# Swapping residues in an antibody against a DUF4351 protein

The target is the DUF4351 domain-containing protein from Castellaniella caeni: MMIAEKPGSWAQHWRQEGQIEGRVEGQADLLLRQIQRCFGPISEEIEQRVRTAKTEQLEIWSLNILDAVTLAGVFQDAMGQ

The starting antibody Fv, numbered sequentially along each chain: VH: EVQLQESGPSLVKPSQTLSLTCSVTGDSVTSDLYSWIRKFPGNKLEYMGYIAIKGIIYYHPSLKSRISITRDTSKNQYYLQLNSVTTEDTATYYCARFEYEYWGQGTSVTVSS VL: DIVLTQSPATLSVTPGDSVSLSCRASQSVSSRLHWYQQKSHESPRLLIKYATTLVSGIPSRFSGSGSGTDFTLSINSVETEDFGMYFCQQDRSDPFTFGGGTKLEIK

Co-folded model of the target and the binder:
Amino acid sequence: MMIAEKPGSWAQHWRQEGQIEGRVEGQADLLLRQIQRCFGPISEEIEQRVRTAKTEQLEIWSLNILDAVTLAGVFQDAMGQ
Amino acid sequence: EVQLQESGPSLVKPSQTLSLTCSVTGDSVTSDLYSWIRKFPGNKLEYMGYIAIKGIIYYHPSLKSRISITRDTSKNQYYLQLNSVTTEDTATYYCARFEYEYWGQGTSVTVSS
Amino acid sequence: DIVLTQSPATLSVTPGDSVSLSCRASQSVSSRLHWYQQKSHESPRLLIKYATTLVSGIPSRFSGSGSGTDFTLSINSVETEDFGMYFCQQDRSDPFTFGGGTKLEIK
């Protein structure tokens, strides 16, 4: 009564999921530290917004902060909106 | 290697303005958030204020009426001015860079007649 | 203002003892809590950043734990060079604030 799924297959799946989640968490942490050094303390709203964002959004915001004059400018889309 | 160095008078008379300079080497004063922090007799630390990368300046509310923080990018320095000092402003003053791994060695300032 | 309350105020120990220092915040600071050591006539030295991250070059006998409002700095097997003042500091909200400190002393 053996189930077909092998331990290696599940371990590879969980490892891949952990790598993706770890990268997104690292991007969020880095962005939050950059926001703080650029604009001062981070509100709970901003922290939650960054920590729940997907990697594509974090990449956009990480580029925006390079040129943003205000905190609001960090969170504009790629079209400056 | 990043280094910070405070400079200024060690003795200031009451009602005068305390002026301190932080000289930064190994980094640009505009590439991070830079702070002024002081330690009173009795080991109490106070975060006085900072100037952030984008030029946003923050002051501790208790100091807001008499503190000024500025920077000069051509000299790679930032400054503290504290007006109308009293003996309660006697402290060791530190400059520090954000994420707090880099501090100046501190400068002791006594406010006394 | 977020008040950070450190306890105990003074901790007398013998080299080789293991100790824990407490920092409690009056409201959540998330993980924006940092630990410093300051010896006489020296600048503060950052030990732990963001509650749990050991700073490069700090001995591994130091560790930090906690989040939100309750934080602990642990020193496993205190060495003679560890005696001095220990401060916690938050940078979640303006004004940034320090705790009152814990003095770690020999005895």

Every structure and binding outcome here is a computer prediction, not a measurement.

## Glutamine in place of VH Asp32

Q: VH Asp32, in CDR-H1, lies against target Arg37 and forms a salt bridge with it. Can glutamine stand in?

A: The design is predicted to bind far worse, so the starting antibody remains the incumbent. No reliable pose emerges, plausibly because a neutral amide cannot preserve the charge pair.

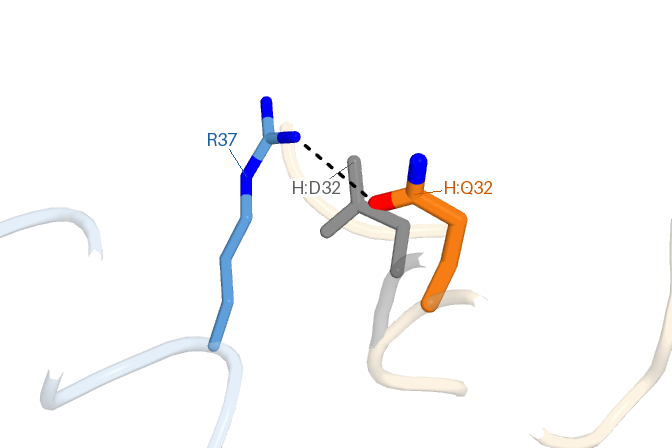
Glutamine (orange) in place of VH Asp32 (gray), with target Arg37 (blue). These views use one predicted model apiece and draw its polar contacts as dashes; the description keeps to bonds found in a majority of the models.

## Phenylalanine in place of VH Lys54

Q: In CDR-H2, VH Lys54 touches target Cys38 and Phe39 and hydrogen-bonds to the backbone of Ile65 and Leu66. What does phenylalanine do?

A: The prediction hardly moves, and lysine stays. The new residue keeps both packing partners, adds target Val69 and bonds backbone to backbone with Cys38, perhaps offsetting the lost hydrogen bonds.

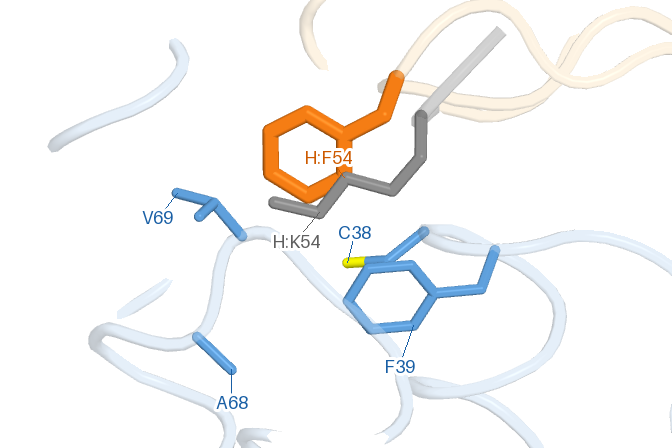
Phenylalanine overlaid on VH Lys54, with target Cys38, Phe39, Ala68 and Val69.

## Asparagine in place of VL Arg32

Q: VL Arg32, in CDR-L1, sits near another positive charge, target Arg51. Does neutral asparagine make a difference?

A: It comes out about level in the prediction and is not kept. Asparagine finds no steady partner, and the repulsion it removes apparently costs little.

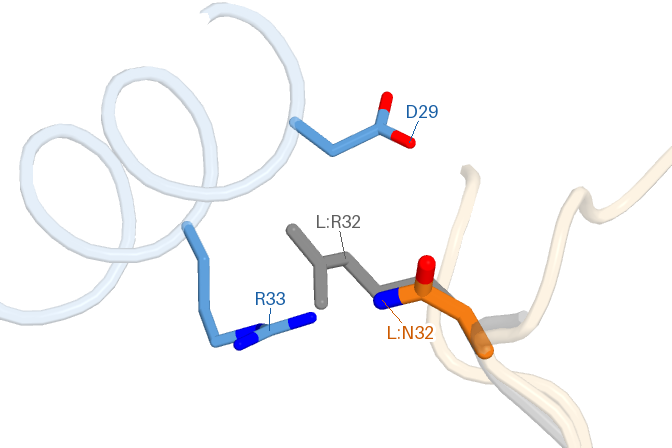
Asparagine overlaid on VL Arg32, with target Asp29 and Arg33.

## Isoleucine in place of VL Asp94

Q: VL Asp94, in CDR-L3, rests on target Pro41. How does nonpolar isoleucine fare?

A: Predicted binding is essentially unchanged, so the incumbent stands. Isoleucine also rests on the proline. Added CDR-H2 packing against target Phe39 and Pro41 may balance a lost salt bridge between VH Glu99 and target Arg37.

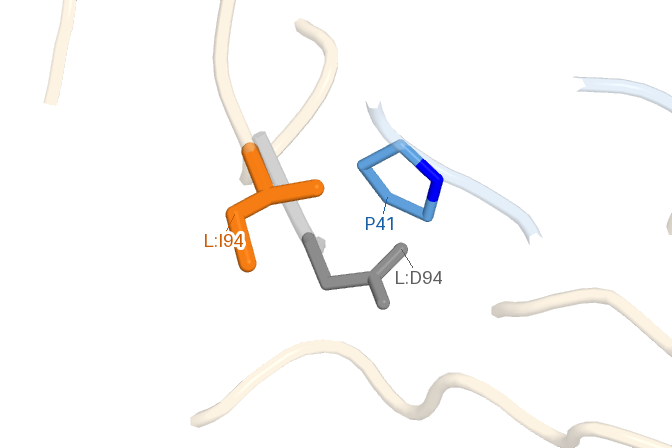
Isoleucine in place of VL Asp94, with target Pro41.

## Valine in place of VH Ala52

Q: VH Ala52, in CDR-H2, touches target Cys38. What happens with the larger valine?

A: The modelled interaction gets stronger, making this the incumbent. Valine reaches both Cys38 and Phe39 on the target. VH Tyr58 also settles against target Phe39 and Gly40, hydrogen-bonding to the Phe39 backbone. The extra methyl groups probably fill spare room and help seat the loop.

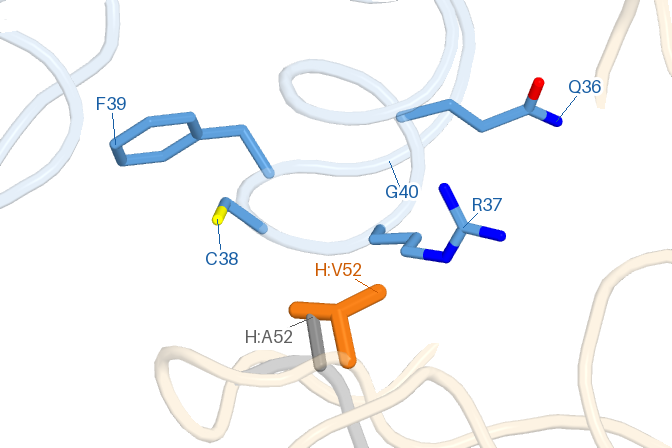
Valine in place of VH Ala52, with target Gln36 through Gly40.

## Threonine in place of VH Glu99

Q: From CDR-H3, VH Glu99 forms salt bridges with target Arg33 and Arg37. What does threonine change?

A: This design comes out behind in the prediction. Threonine only grazes Arg37, and packing against target Pro41 shifts from VL Phe96 to VL Asp94. Losing the charge that serves both arginines is the likely cost.

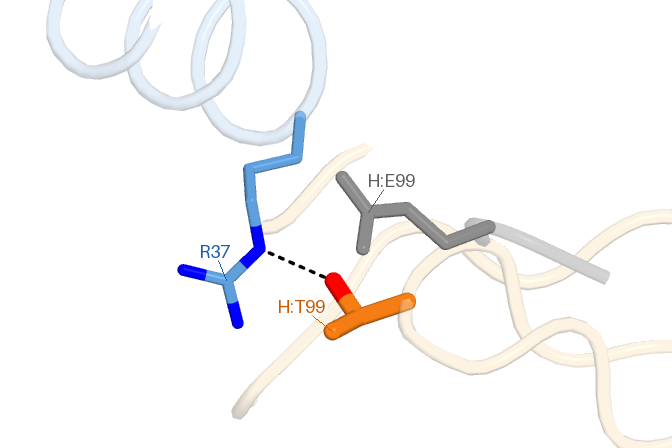
Threonine overlaid on VH Glu99, with target Arg37.

## Threonine in place of VL Arg32

Q: In the incumbent, VL Arg32 now hydrogen-bonds to target Gln36. What if it becomes threonine?

A: The modelled interaction holds about steady, and arginine stays. Threonine makes no lasting contact, and VL Arg92 leaves target Glu44, suggesting that neither lost contact is essential.

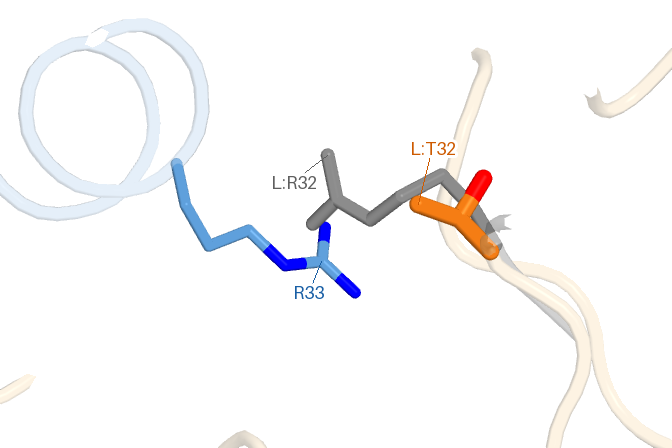
Threonine overlaid on VL Arg32, with target Arg33.

## Aspartate in place of VH Ile53

Q: VH Ile53, in CDR-H2, nestles against target Arg37 and Cys38 and shares a backbone hydrogen bond with Arg37. Does aspartate suit the spot?

A: The swap is predicted to destabilize the complex greatly. Those contacts all persist, so they do not explain it. One possibility is that stripping water from a carboxylate costs more than the nearby arginine repays.

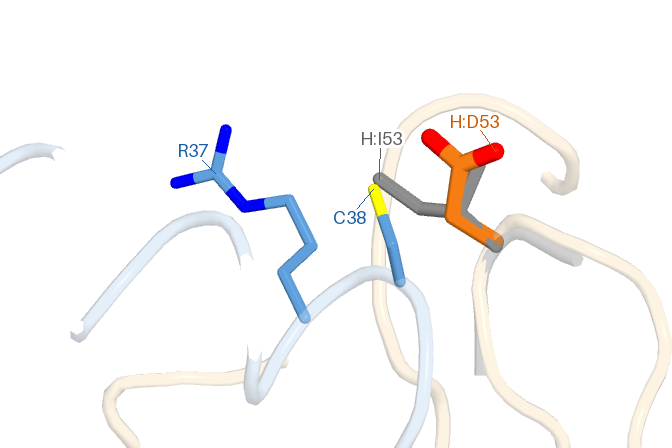
Aspartate in place of VH Ile53, with target Arg37 and Cys38.

## Asparagine in place of VL Asp94

Q: VL Asp94 now only brushes target Pro41. How does its neutral counterpart, asparagine, compare?

A: It comes out ahead in the prediction and joins VH Val52 in the incumbent. Asparagine sits more fully against the proline. An amide may tolerate that nonpolar ring better than a charge does, while retaining polarity that isoleucine lacks.

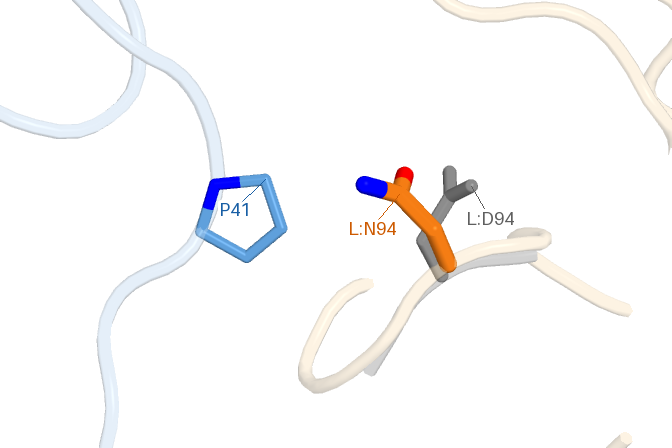
Asparagine in place of VL Asp94, with target Pro41.

## Leucine in place of VL Asn94

Q: VL Asn94 leans on target Pro41. What about leucine, similar in shape but nonpolar?

A: The modelled interaction gets weaker, so asparagine stays. Leucine still meets the proline, but the backbone hydrogen bond from VL Asp91 to target Gln36 disappears. As with isoleucine, extra hydrophobic surface seems to bring no benefit.

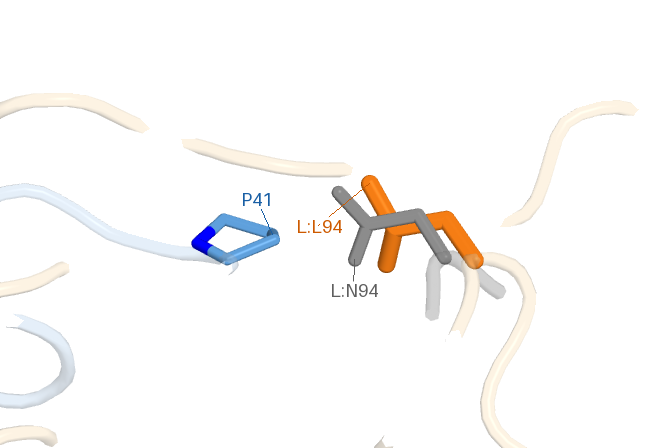
Leucine overlaid on VL Asn94, with target Pro41.

## Leucine in place of VH Tyr58

Q: VH Tyr58, in CDR-H2, covers target Phe39 and Gly40 and hydrogen-bonds to the Phe39 backbone. How does leucine do here?

A: It falls far behind in the prediction. Leucine touches target Pro41 instead, while VL Asn94 loses that contact. Both the reach of tyrosine's ring and its hydroxyl probably matter.

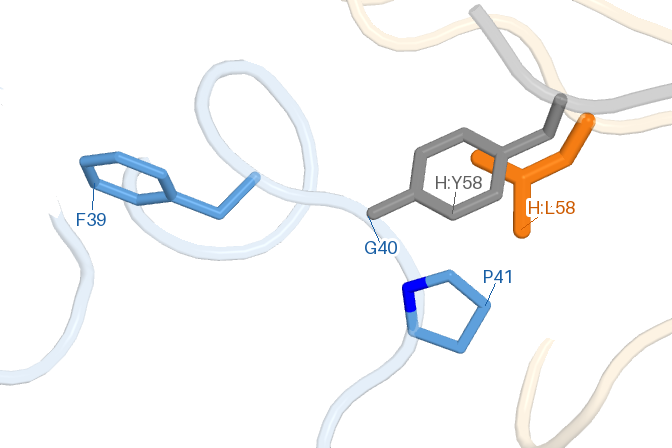
Leucine in place of VH Tyr58, with target Phe39, Gly40 and Pro41.

## Histidine in place of VL Arg32

Q: VL Arg32 still hydrogen-bonds to target Gln36. What follows from a swap to histidine?

A: The design is predicted to bind better and becomes the incumbent. Histidine only skims target Gln36 and Glu47, which leaves the gain unexplained. Charge removal alone seems insufficient, since asparagine and threonine make no difference in earlier designs.

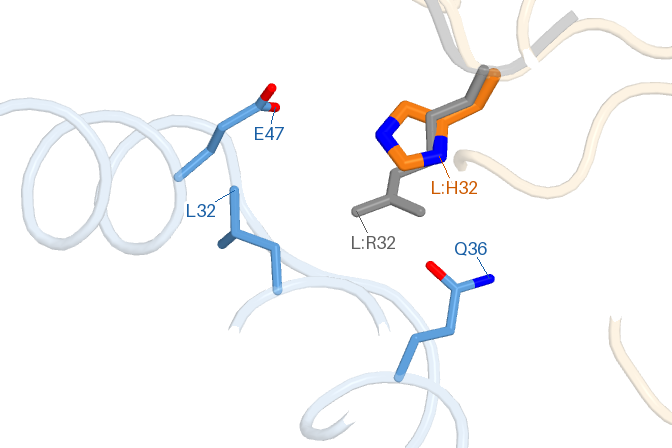
Histidine in place of VL Arg32, with target Leu32, Gln36 and Glu47.

## Alanine in place of VH Val52

Q: VH Val52 contacts target Cys38 and Phe39. With both VL swaps present, what does returning to alanine do?

A: The modelled interaction gets much weaker, and valine stays. Alanine reaches only Cys38, and VH Tyr58 loses its hold on target Phe39 and Gly40. Despite some new packing elsewhere, the result supports the idea that valine helps position the tyrosine.

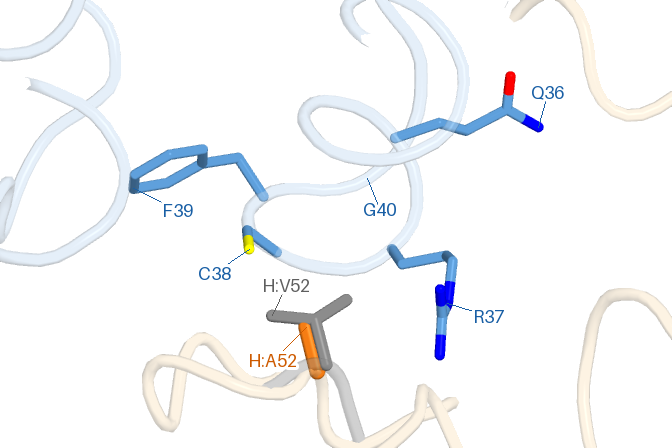
Alanine in place of VH Val52, with target Gln36 through Gly40.

## Asparagine in place of VH Leu33

Q: VH Leu33, in CDR-H1, presses against target Arg37. Does polar asparagine fit?

A: It is predicted to bind far worse. The contact survives, so the cause is unclear, though leucine may better suit the hydrocarbon stretch of the arginine side chain.

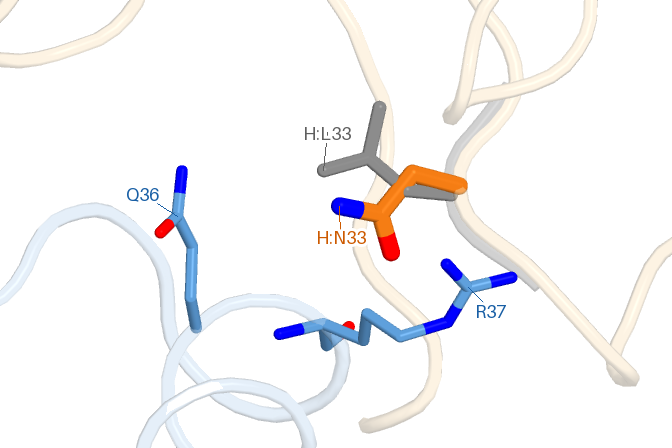
Asparagine overlaid on VH Leu33, with target Gln36 and Arg37.

## Threonine in place of VH Asp32

Q: VH Asp32 retains its packing and salt bridge with target Arg37. How does threonine compare?

A: The prediction puts it far behind. Threonine scarcely reaches the arginine, VH Leu33 slips off it, and VH Tyr58 loses its packing with target Phe39. The salt bridge may anchor neighbouring contacts too.

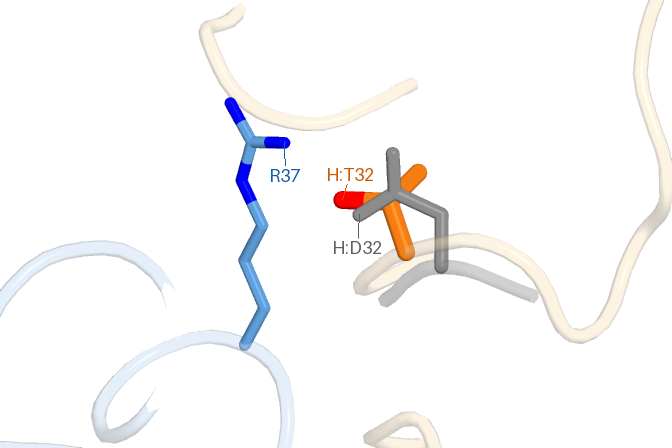
Threonine in place of VH Asp32, with target Arg37.

## Phenylalanine in place of VL Tyr50

Q: VL Tyr50, in CDR-L2, lies against target Arg33. What happens with phenylalanine, the same ring without a hydroxyl?

A: This swap is predicted to destabilize the complex. The ring still meets Arg33, but VH Glu99 loses its salt bridge to target Arg37. The hydroxyl may indirectly help organize these charges.

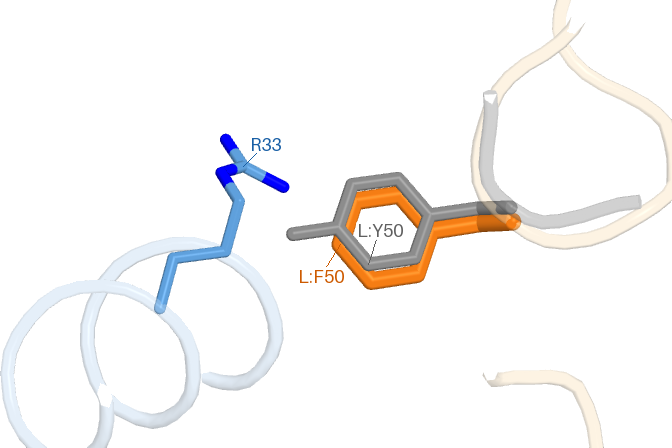
Phenylalanine in place of VL Tyr50, with target Arg33.

## Histidine in place of VH Tyr50

Q: VH Tyr50, in CDR-H2, makes glancing contact with target Gly40 and Pro41. Can histidine take its place?

A: The design comes out far behind in the prediction. Histidine brushes only Pro41, which VH Tyr58 now also touches, and VH Lys54 loses its hydrogen bond to target Ile65. The larger ring may support the loop's shape.

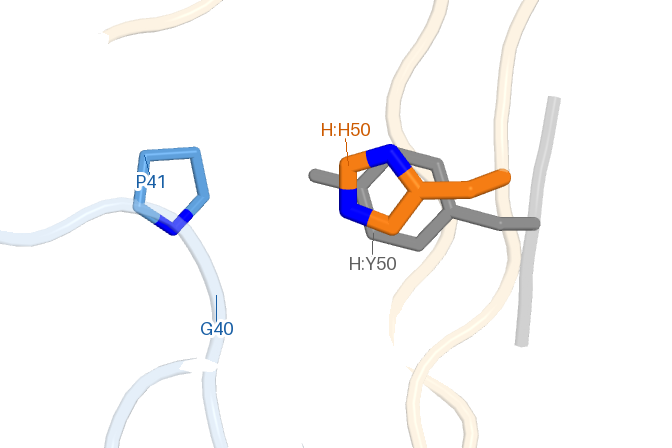
Histidine in place of VH Tyr50, with target Gly40 and Pro41.

## Tyrosine in place of VH Asp32

Q: VH Asp32 pairs its charge with target Arg37. What does aromatic tyrosine offer?

A: Predicted binding is far worse. Tyrosine lies against Arg37 without a salt bridge, VH Glu99 loses its own bridge to that arginine, and VH Tyr58 no longer rests on target Phe39. The missing charge, shared with glutamine and threonine, is the likely cause.

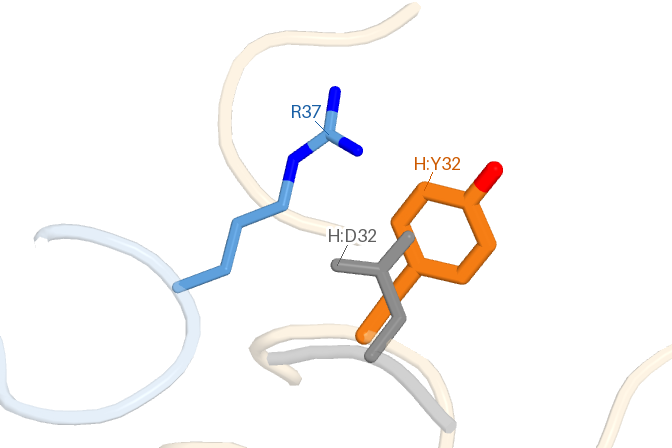
Tyrosine in place of VH Asp32, with target Arg37.

## The resulting design

The best design carries valine in place of VH Ala52, histidine in place of VL Arg32 and asparagine in place of VL Asp94. It is predicted to bind far better than the start, with a confidently modelled interface.

Its sequence: VH: EVQLQESGPSLVKPSQTLSLTCSVTGDSVTSDLYSWIRKFPGNKLEYMGYIVIKGIIYYHPSLKSRISITRDTSKNQYYLQLNSVTTEDTATYYCARFEYEYWGQGTSVTVSS VL: DIVLTQSPATLSVTPGDSVSLSCRASQSVSSHLHWYQQKSHESPRLLIKYATTLVSGIPSRFSGSGSGTDFTLSINSVETEDFGMYFCQQDRSNPFTFGGGTKLEIK

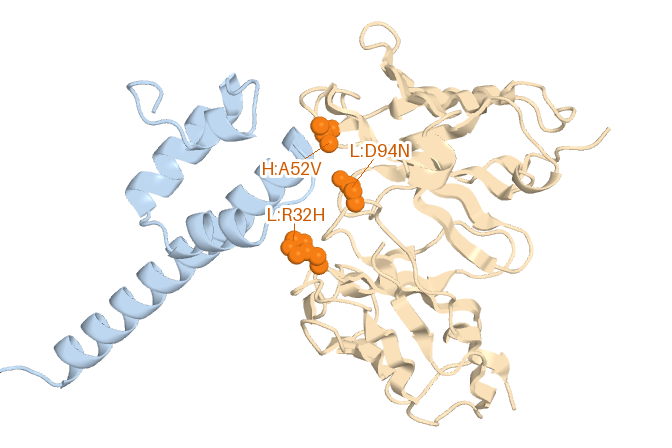
The final complex, with the target pale blue, the binder pale orange and the changed side chains as orange spheres.

## What this target wants

The predictions favor surrounding target Arg37 with both charge and nonpolar packing: acids at VH 32 and 99, the latter also pairing with target Arg33, and hydrophobic side chains at VH 33 and 53. Along target Cys38 to Gly40, they favor VH Val52 together with VH Tyr58. Asparagine does best at VL 94, against target Pro41, and histidine at VL 32, for unclear reasons. VH 54 accepts lysine or phenylalanine.

They argue against neutralizing either VH acid, making VH 33 or 53 polar, shrinking VH 52, or replacing the tyrosines at VH 50, VH 58 and VL 50, even where direct contact looks slight.